User: What is the target?

Reply: It is a protein containing an HMA (heavy-metal-associated) domain, and the sequence may cover only that domain. The binder is a 113-residue nanobody.

User: Here are the starting sequences.

Target: MLSFLKKSKSANNEIIKLKISGMHCNSCSLNIENELEDLPGVVEANVHYAKSEATINFDPEKVKPAKIKSVIEKLGYQV

Nanobody: QVQLQESGGGLVQPGGSLRLSCAASGTSYYIDRGGWYRQAPGKERELVASIHSDGTTNYAESVEGRFTISRDNVKNTLYLQMNSLKPEDTAMYYCRDRYTKSWGQGTQVTVSS

Predicted starting complex, target first:
């Protein structure tokens, strides 16, 4: 019998908001979102094209804001 | 082990509608972060719609206004309502639980007259 498993978030997660320049379409924001959520330590990334803003929930023991910013920059955007 | 199964694909005429479903089976959890991806022949798989833990949604520009992602946590099912379908929407469609990184096996959507 499988154990009941409720999704849970780490109590020590942090949230940062980043201003992102250079997004030209909604598909840009989805690509950033997808790449960030594949990064170990990122719990959730919500990239708002219209606001030019990303809200990232992450585990600071696994990833630092500098790494998150570098992933966005490697995709061709400014933070 | 979580398994995701897409359904609702098929052959439809331009301008038609389809509703895709993605049911999770063999699991005691529900999908709170999900995405629909598509892959046309010869192209890379692309994310076309996402739904976040707070219920906000994001769409690729090519589908915005035509596609709607939603979820039903009671049925543990992720949906994609596709309206005003175009031949360019022809692809294999995959759902993903973005928390566990799990993929479905895909359902084919073909838009042709």
């Amino acid at each position: 019998m499988l154990s009941f498993l409720k999704k849970s978030k780490s109590a020590n997660n942090e949230i940062i908001k980043l201003k992102i320049s250079g997004m030209h379409c909604n598909s840009c924001s989805l690509n950033i979102e997808n790449e960030l959520e594949d990064l170990p330590g990122v719990v959730e990334a919500n990239v708002h094209y219209a606001k030019s803003e990303a809200t990232i929930n992450f585990d600071p023991e696994k990833v630092k804001p500098a790494k998150i910013k570098s992933v966005i920059e490697k995709l061709g955007y400014q933070v | 082990q979580v398994q995701l199964q897409e359904s609702g694909g098929g052959l439809v005429q331009p301008g038609g509608s389809l509703r895709l479903s993605c049911a999770a089976s063999g699991t005691s959890y529900y999908i709170d972060r999900g995405g629909w991806y598509r892959q046309a022949p010869g192209k890379e798989r692309e994310l076309v719609a996402s739904i976040h833990s707070d219920g906000t949604t994001n769409y690729a520009e090519s589908v915005e206004g035509r596609f709607t992602i939603s979820r039903d946590n009671v049925k543990n099912t992720l949906y994609l309502q596709m309206n005003s379908l175009k031949p360019e929407d022809t692809a294999m469609y995959y759902c993903r639980d973005r928390y566990t990184k799990s993929w479905g096996q895909g359902t084919q959507v073909t838009v042709s007259s």

Where is the site?

Reply: It spans a helical stretch of the target, including L30, E33, N34, E37 and D38, and a strand from V43 to H48. Numbering is sequential along each chain, without an antibody scheme. All structures and binding outcomes here are computer predictions, not measurements.

User: What does the nanobody swap R33S do?

Reply: It is predicted to weaken binding. In CDR1, R33 forms a salt bridge with target E37 and rests against E44. Serine is probably too short to replace these contacts, and the mutant has no reliable pose.

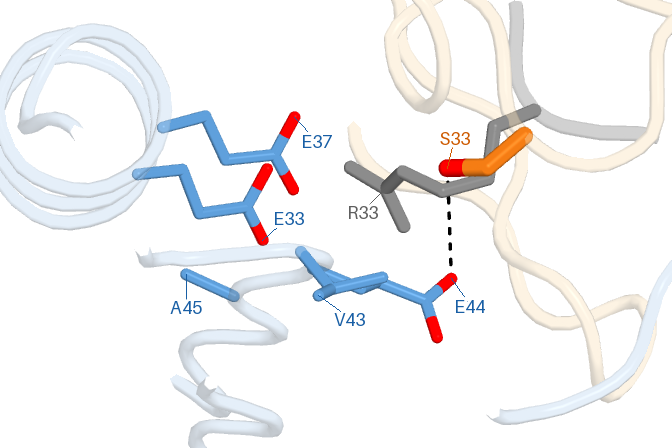
R33S near target E37 and E44, with the old side chain gray, the new one orange and target residues blue. These views use one predicted model apiece and draw its polar contacts as dashes; a bond that most other predictions lack is treated as absent in the text.

User: What about S28D, R33H and R98W together?

Reply: This mutant is computed to be favorable and becomes the parent sequence. In CDR1, D28 lies against target F4, where serine only grazed L5. H33 gives up the E37 salt bridge but stays against E44 and hydrogen-bonds to the target's V43 backbone. In CDR3, W98 trades salt bridges with target E33 and E37 for packing on E37. Fit may matter more than charge here, though no single swap can take the credit.

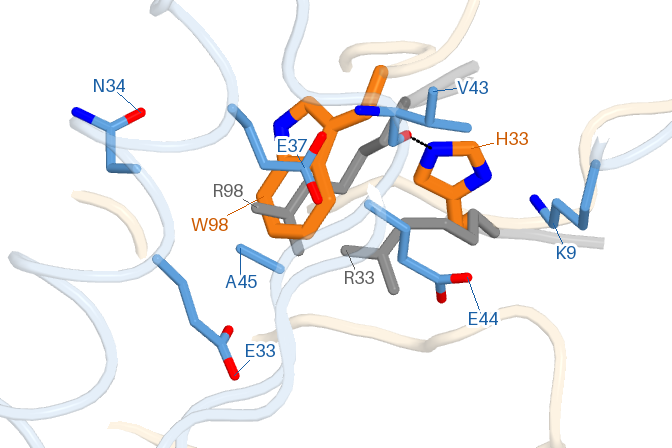
R33H and R98W with target E33, E37, V43 and E44.

User: And T56H?

Reply: The swap is predicted to strengthen binding, so it joins the parent sequence. This CDR2 position keeps its hydrogen bond to target N46, and the ring now reaches target H48, which plausibly helps. Binder D54 also gains a hydrogen bond to N46, and binder K101 a salt bridge with target E37.

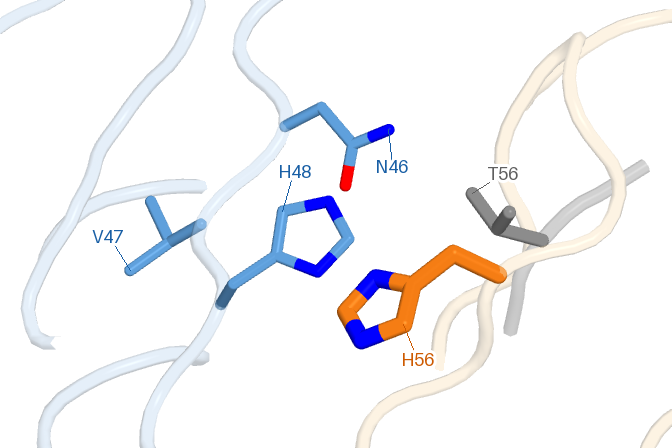
T56H beside target N46, V47 and H48.

User: How do S53R, R96K and K101H fare?

Reply: Predicted binding is about the same, and the parent sequence stays. In CDR2, R53 keeps serine's backbone hydrogen bond to target E44 and replaces the side-chain one with packing and a salt bridge. In CDR3, K96 preserves the salt bridge with target D38, while H101 loses lysine's bonds to E37. Gains and losses may cancel.

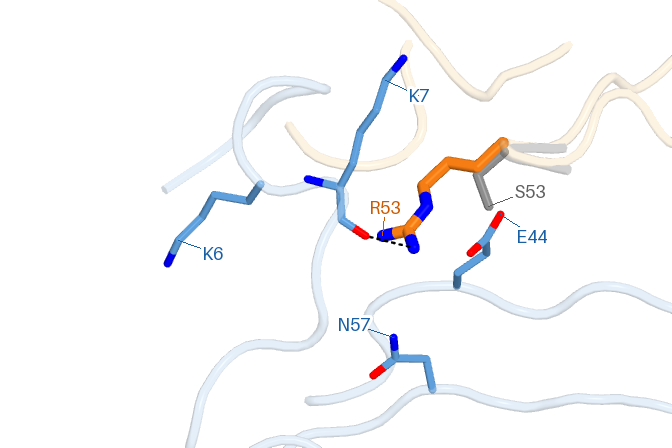
S53R with target K6, K7, E44 and N57.

User: What if S53R comes with D28S and T100R?

Reply: That combination is computed to be strongly unfavorable. In the parent sequence, D28 only brushes target L2, S53 bonds to E44, and T100 in CDR3 has no stable partner. The mutant has no dependable pose, so the cause is unclear.

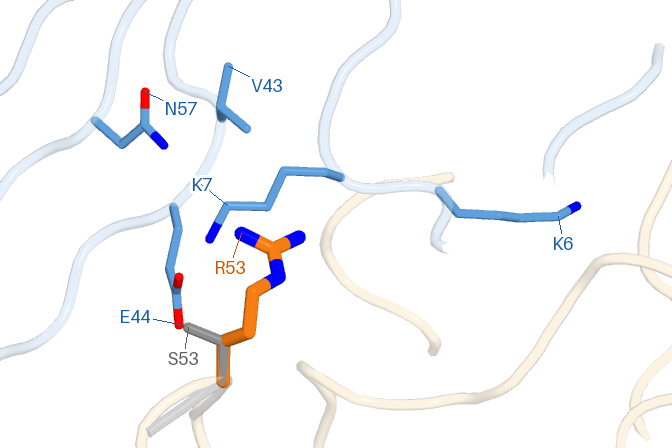
S53R laid onto the earlier design's pose, near target K6, K7 and E44.

User: And Y99G, T100R and K101H?

Reply: Together they are predicted to strengthen binding, and all three enter the parent sequence. Yet G99 loses tyrosine's packing on target K7, R100 finds no lasting partner, and H101 merely skims the E37 that lysine bonded to. Binder H33 does gain a hydrogen bond to E37. Perhaps CDR3 settles differently, but its own contacts don't explain the gain.

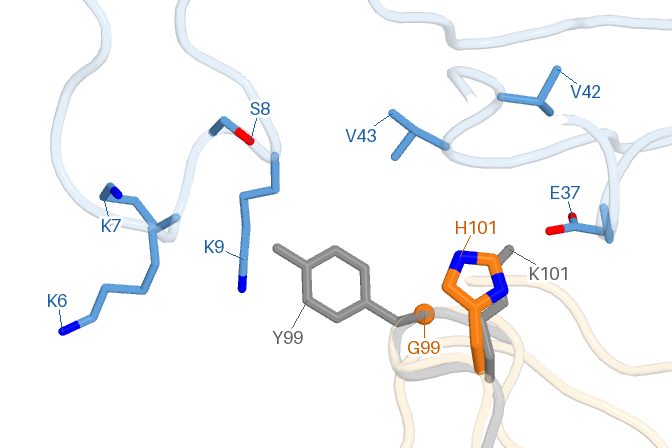
Y99G and K101H with target K7, K9 and E37.

User: What does S53R do alone?

Reply: Alone it is computed to be unfavorable. Arginine again keeps the backbone bond and forms a salt bridge with target E44, and binder H52 gains a hydrogen bond there too. The contacts look richer, so they don't account for the loss. Serine's compact hydrogen bond may simply fit better.

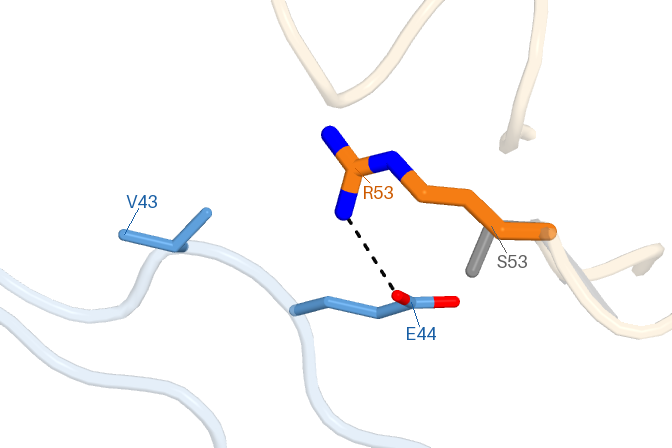
S53R beside target V43 and E44.

User: And S53N?

Reply: Asparagine is predicted to weaken binding sharply. Serine holds target E44 through both backbone and side chain, whereas this mutant cannot be placed with confidence. Being polar is apparently not enough.

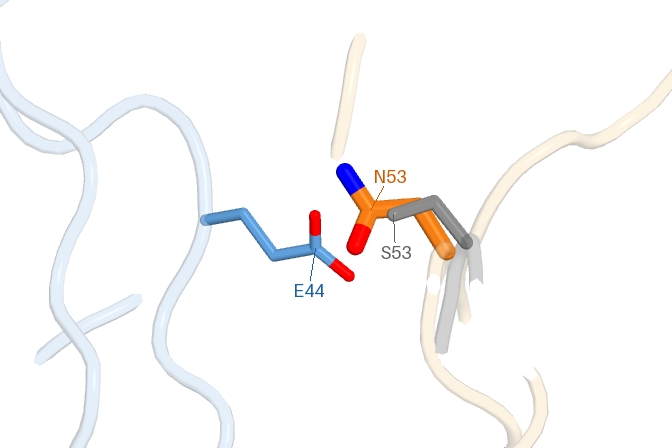
S53N laid onto the earlier design's pose, beside target E44.

User: What about the reversion W98R?

Reply: It is computed to be unfavorable. Arginine restores salt bridges with target E33 and E37 and bonds to the E33 backbone, while binder H52 gains a bond to E44. However, tryptophan's packing on E37 goes, as does binder E61's bond to the target's N26 backbone. Exposed salt bridges compete with water, so a broad ring covering E37 may be worth more.

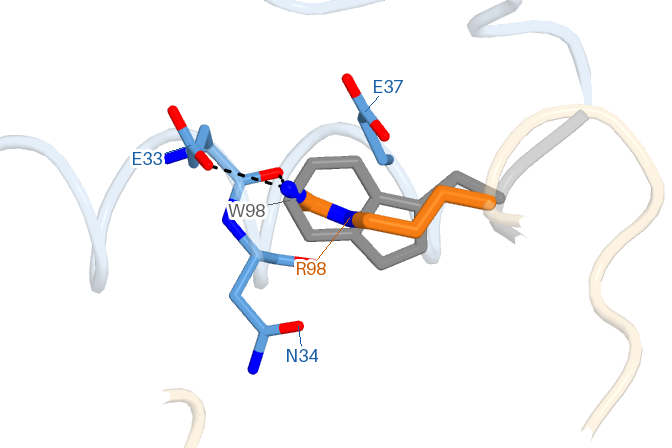
W98R with target E33, N34 and E37.

User: And the reversion H56T?

Reply: This is predicted to weaken binding greatly. Threonine still hydrogen-bonds to target N46 but no longer reaches H48. Binder D54 loses its bond to N46, although H52 gains one. This mirrors T56H, suggesting that the ring both covers H48 and helps position D54.

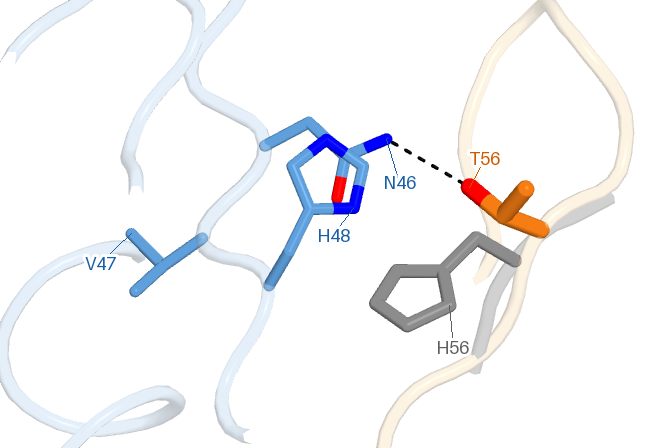
H56T beside target N46, V47 and H48.

User: What happens with H101M?

Reply: The swap is computed to be highly unfavorable, leaving no trustworthy pose. H101 has only a glancing contact with target E37, so direct contacts don't explain such a large loss.

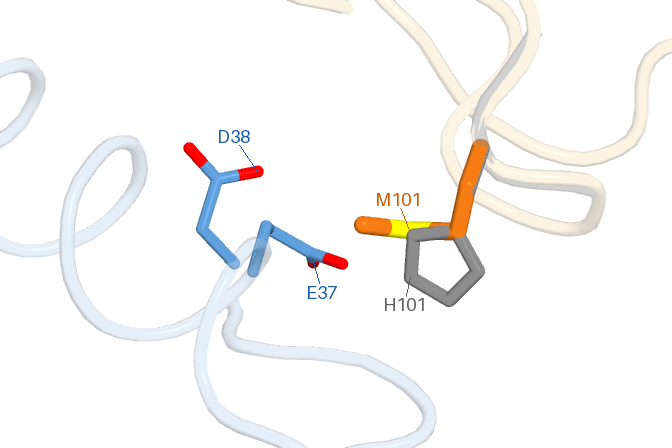
H101M laid onto the earlier design's pose, near target E37 and D38.

User: And Y59L?

Reply: Predicted binding is essentially unchanged, so the parent sequence keeps tyrosine. This CDR2 residue grazes target N26, S27 and L30, and leucine still grazes N26 and L30. Such light contact probably contributes little.

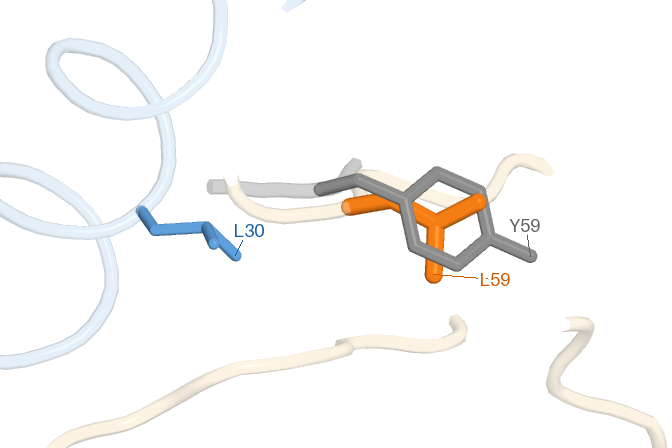
Y59L near target L30.

User: How about S53T, N58Y and Y59R?

Reply: The trio is predicted to weaken binding severely, and no convincing pose emerges. Besides altering S53's contact with target E44 and the peripheral Y59, it removes CDR2's N58, which rests on target L30 and hydrogen-bonds to E33 and the V47 backbone. Tyrosine might crowd that spot, but the swaps can't be separated.

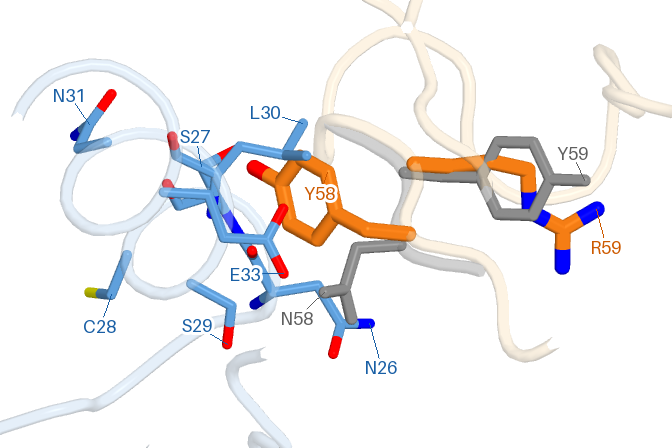
N58Y and Y59R laid onto the earlier design's pose, near target N26, S27, L30 and E33.

User: And H33S, D54Y and W98K?

Reply: They are computed to be very unfavorable, with an uncertain pose. The mutant replaces H33, which touches target E37, V43 and E44, along with D54, which bonds to N46, and W98, which covers E37. Any of these losses could contribute.

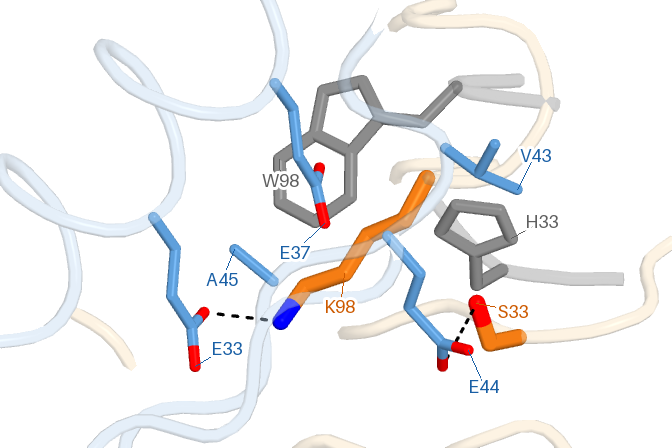
W98K and H33S with target E33, E37, V43 and E44.

User: What do D54T, N58L and R96H do?

Reply: This set is predicted to weaken binding substantially, and its pose is unreliable. Threonine shortens the residue that reaches target N46, leucine cannot make N58's side-chain hydrogen bonds, and mostly neutral histidine is a poor substitute in the salt bridge with target D38. Which matters most is unresolved.

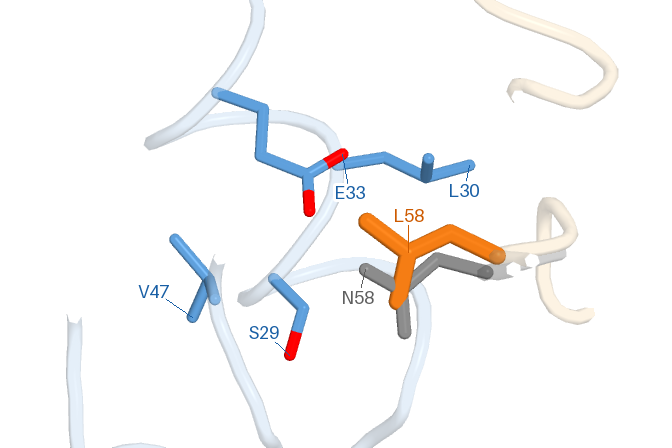
N58L laid onto the earlier design's pose, near target L30, E33 and V47.

User: And H56L, Y59H and W98H?

Reply: The mutant is computed to be markedly unfavorable and lacks a credible pose. Leucine cannot supply H56's hydrogen bond to target N46, and histidine offers less surface than W98 for covering E37. These seem likelier causes than the lightly touching position 59, though none is isolated.

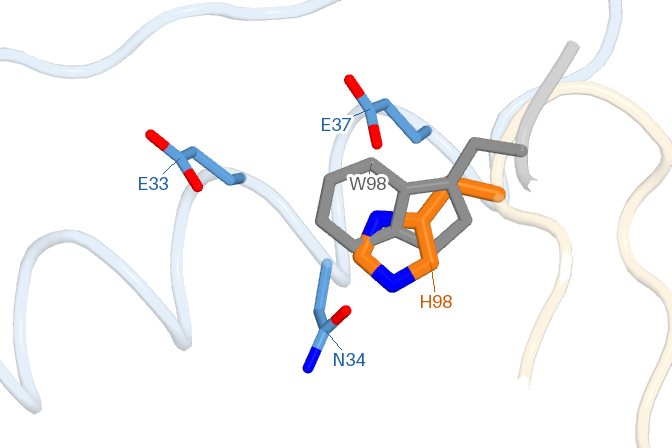
W98H with target E33, N34 and E37.

User: What about S53Q?

Reply: Glutamine is predicted to weaken binding drastically. No firm pose remains to show whether serine's bonds to target E44 are replaced. Size alone is not the explanation, since the larger arginine costs less, perhaps because its charge partly compensates.

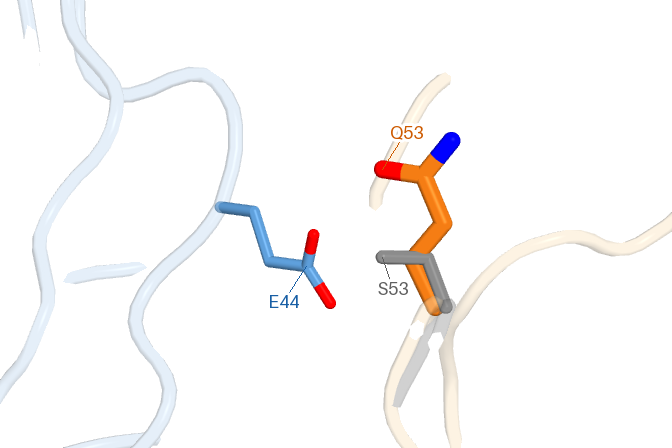
S53Q laid onto the earlier design's pose, beside target E44.

User: And D54Y alone?

Reply: It is computed to be strongly unfavorable. Aspartate hydrogen-bonds to target N46, while tyrosine makes no persistent contact. A short acceptor seems to suit this part of CDR2 better than a bulky ring.

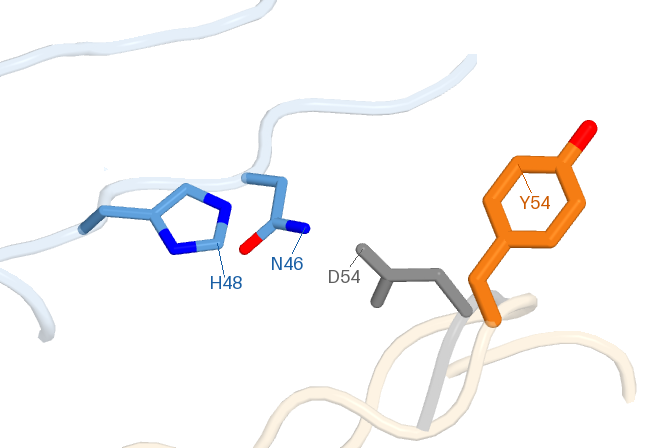
D54Y near target N46 and H48.

User: Which design comes out best?

Reply: The parent sequence carrying S28D, R33H, T56H, R98W, Y99G, T100R and K101H. It is predicted to bind far better than the start, with moderate confidence in the modelled interface.

Final sequence: QVQLQESGGGLVQPGGSLRLSCAASGTDYYIDHGGWYRQAPGKERELVASIHSDGHTNYAESVEGRFTISRDNVKNTLYLQMNSLKPEDTAMYYCRDWGRHSWGQGTQVTVSS

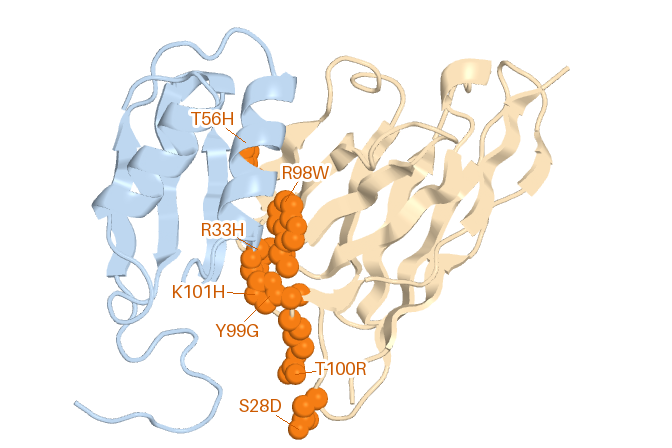
The final complex, with the target pale blue, the binder pale orange and side chains that differ from the start as orange spheres.

User: So what does this target want from a binder?

Reply: Along the target's strand, the predictions favor precise polar contacts from CDR2: serine at 53 for E44, aspartate at 54 for N46, and histidine at 56 for N46 and H48.

On the helical side, they favor tryptophan at 98 over target E37. The best design also has H33 linking E37 to the strand, R96 pairing with D38, and S50, H52 and N58 bonding to target E33. Its framework residues Y37, L47, E61 and E64 hold the stretch from target C25 to N34. None of these supporting contacts is tested alone in that design.

The predictions argue against serine at 33, threonine at 56, tyrosine at 54, methionine at 101, and asparagine, glutamine or arginine at 53. They also discourage adding positive charge just because the site is acidic: arginine at 53 or 98 forms salt bridges, yet is predicted to weaken binding.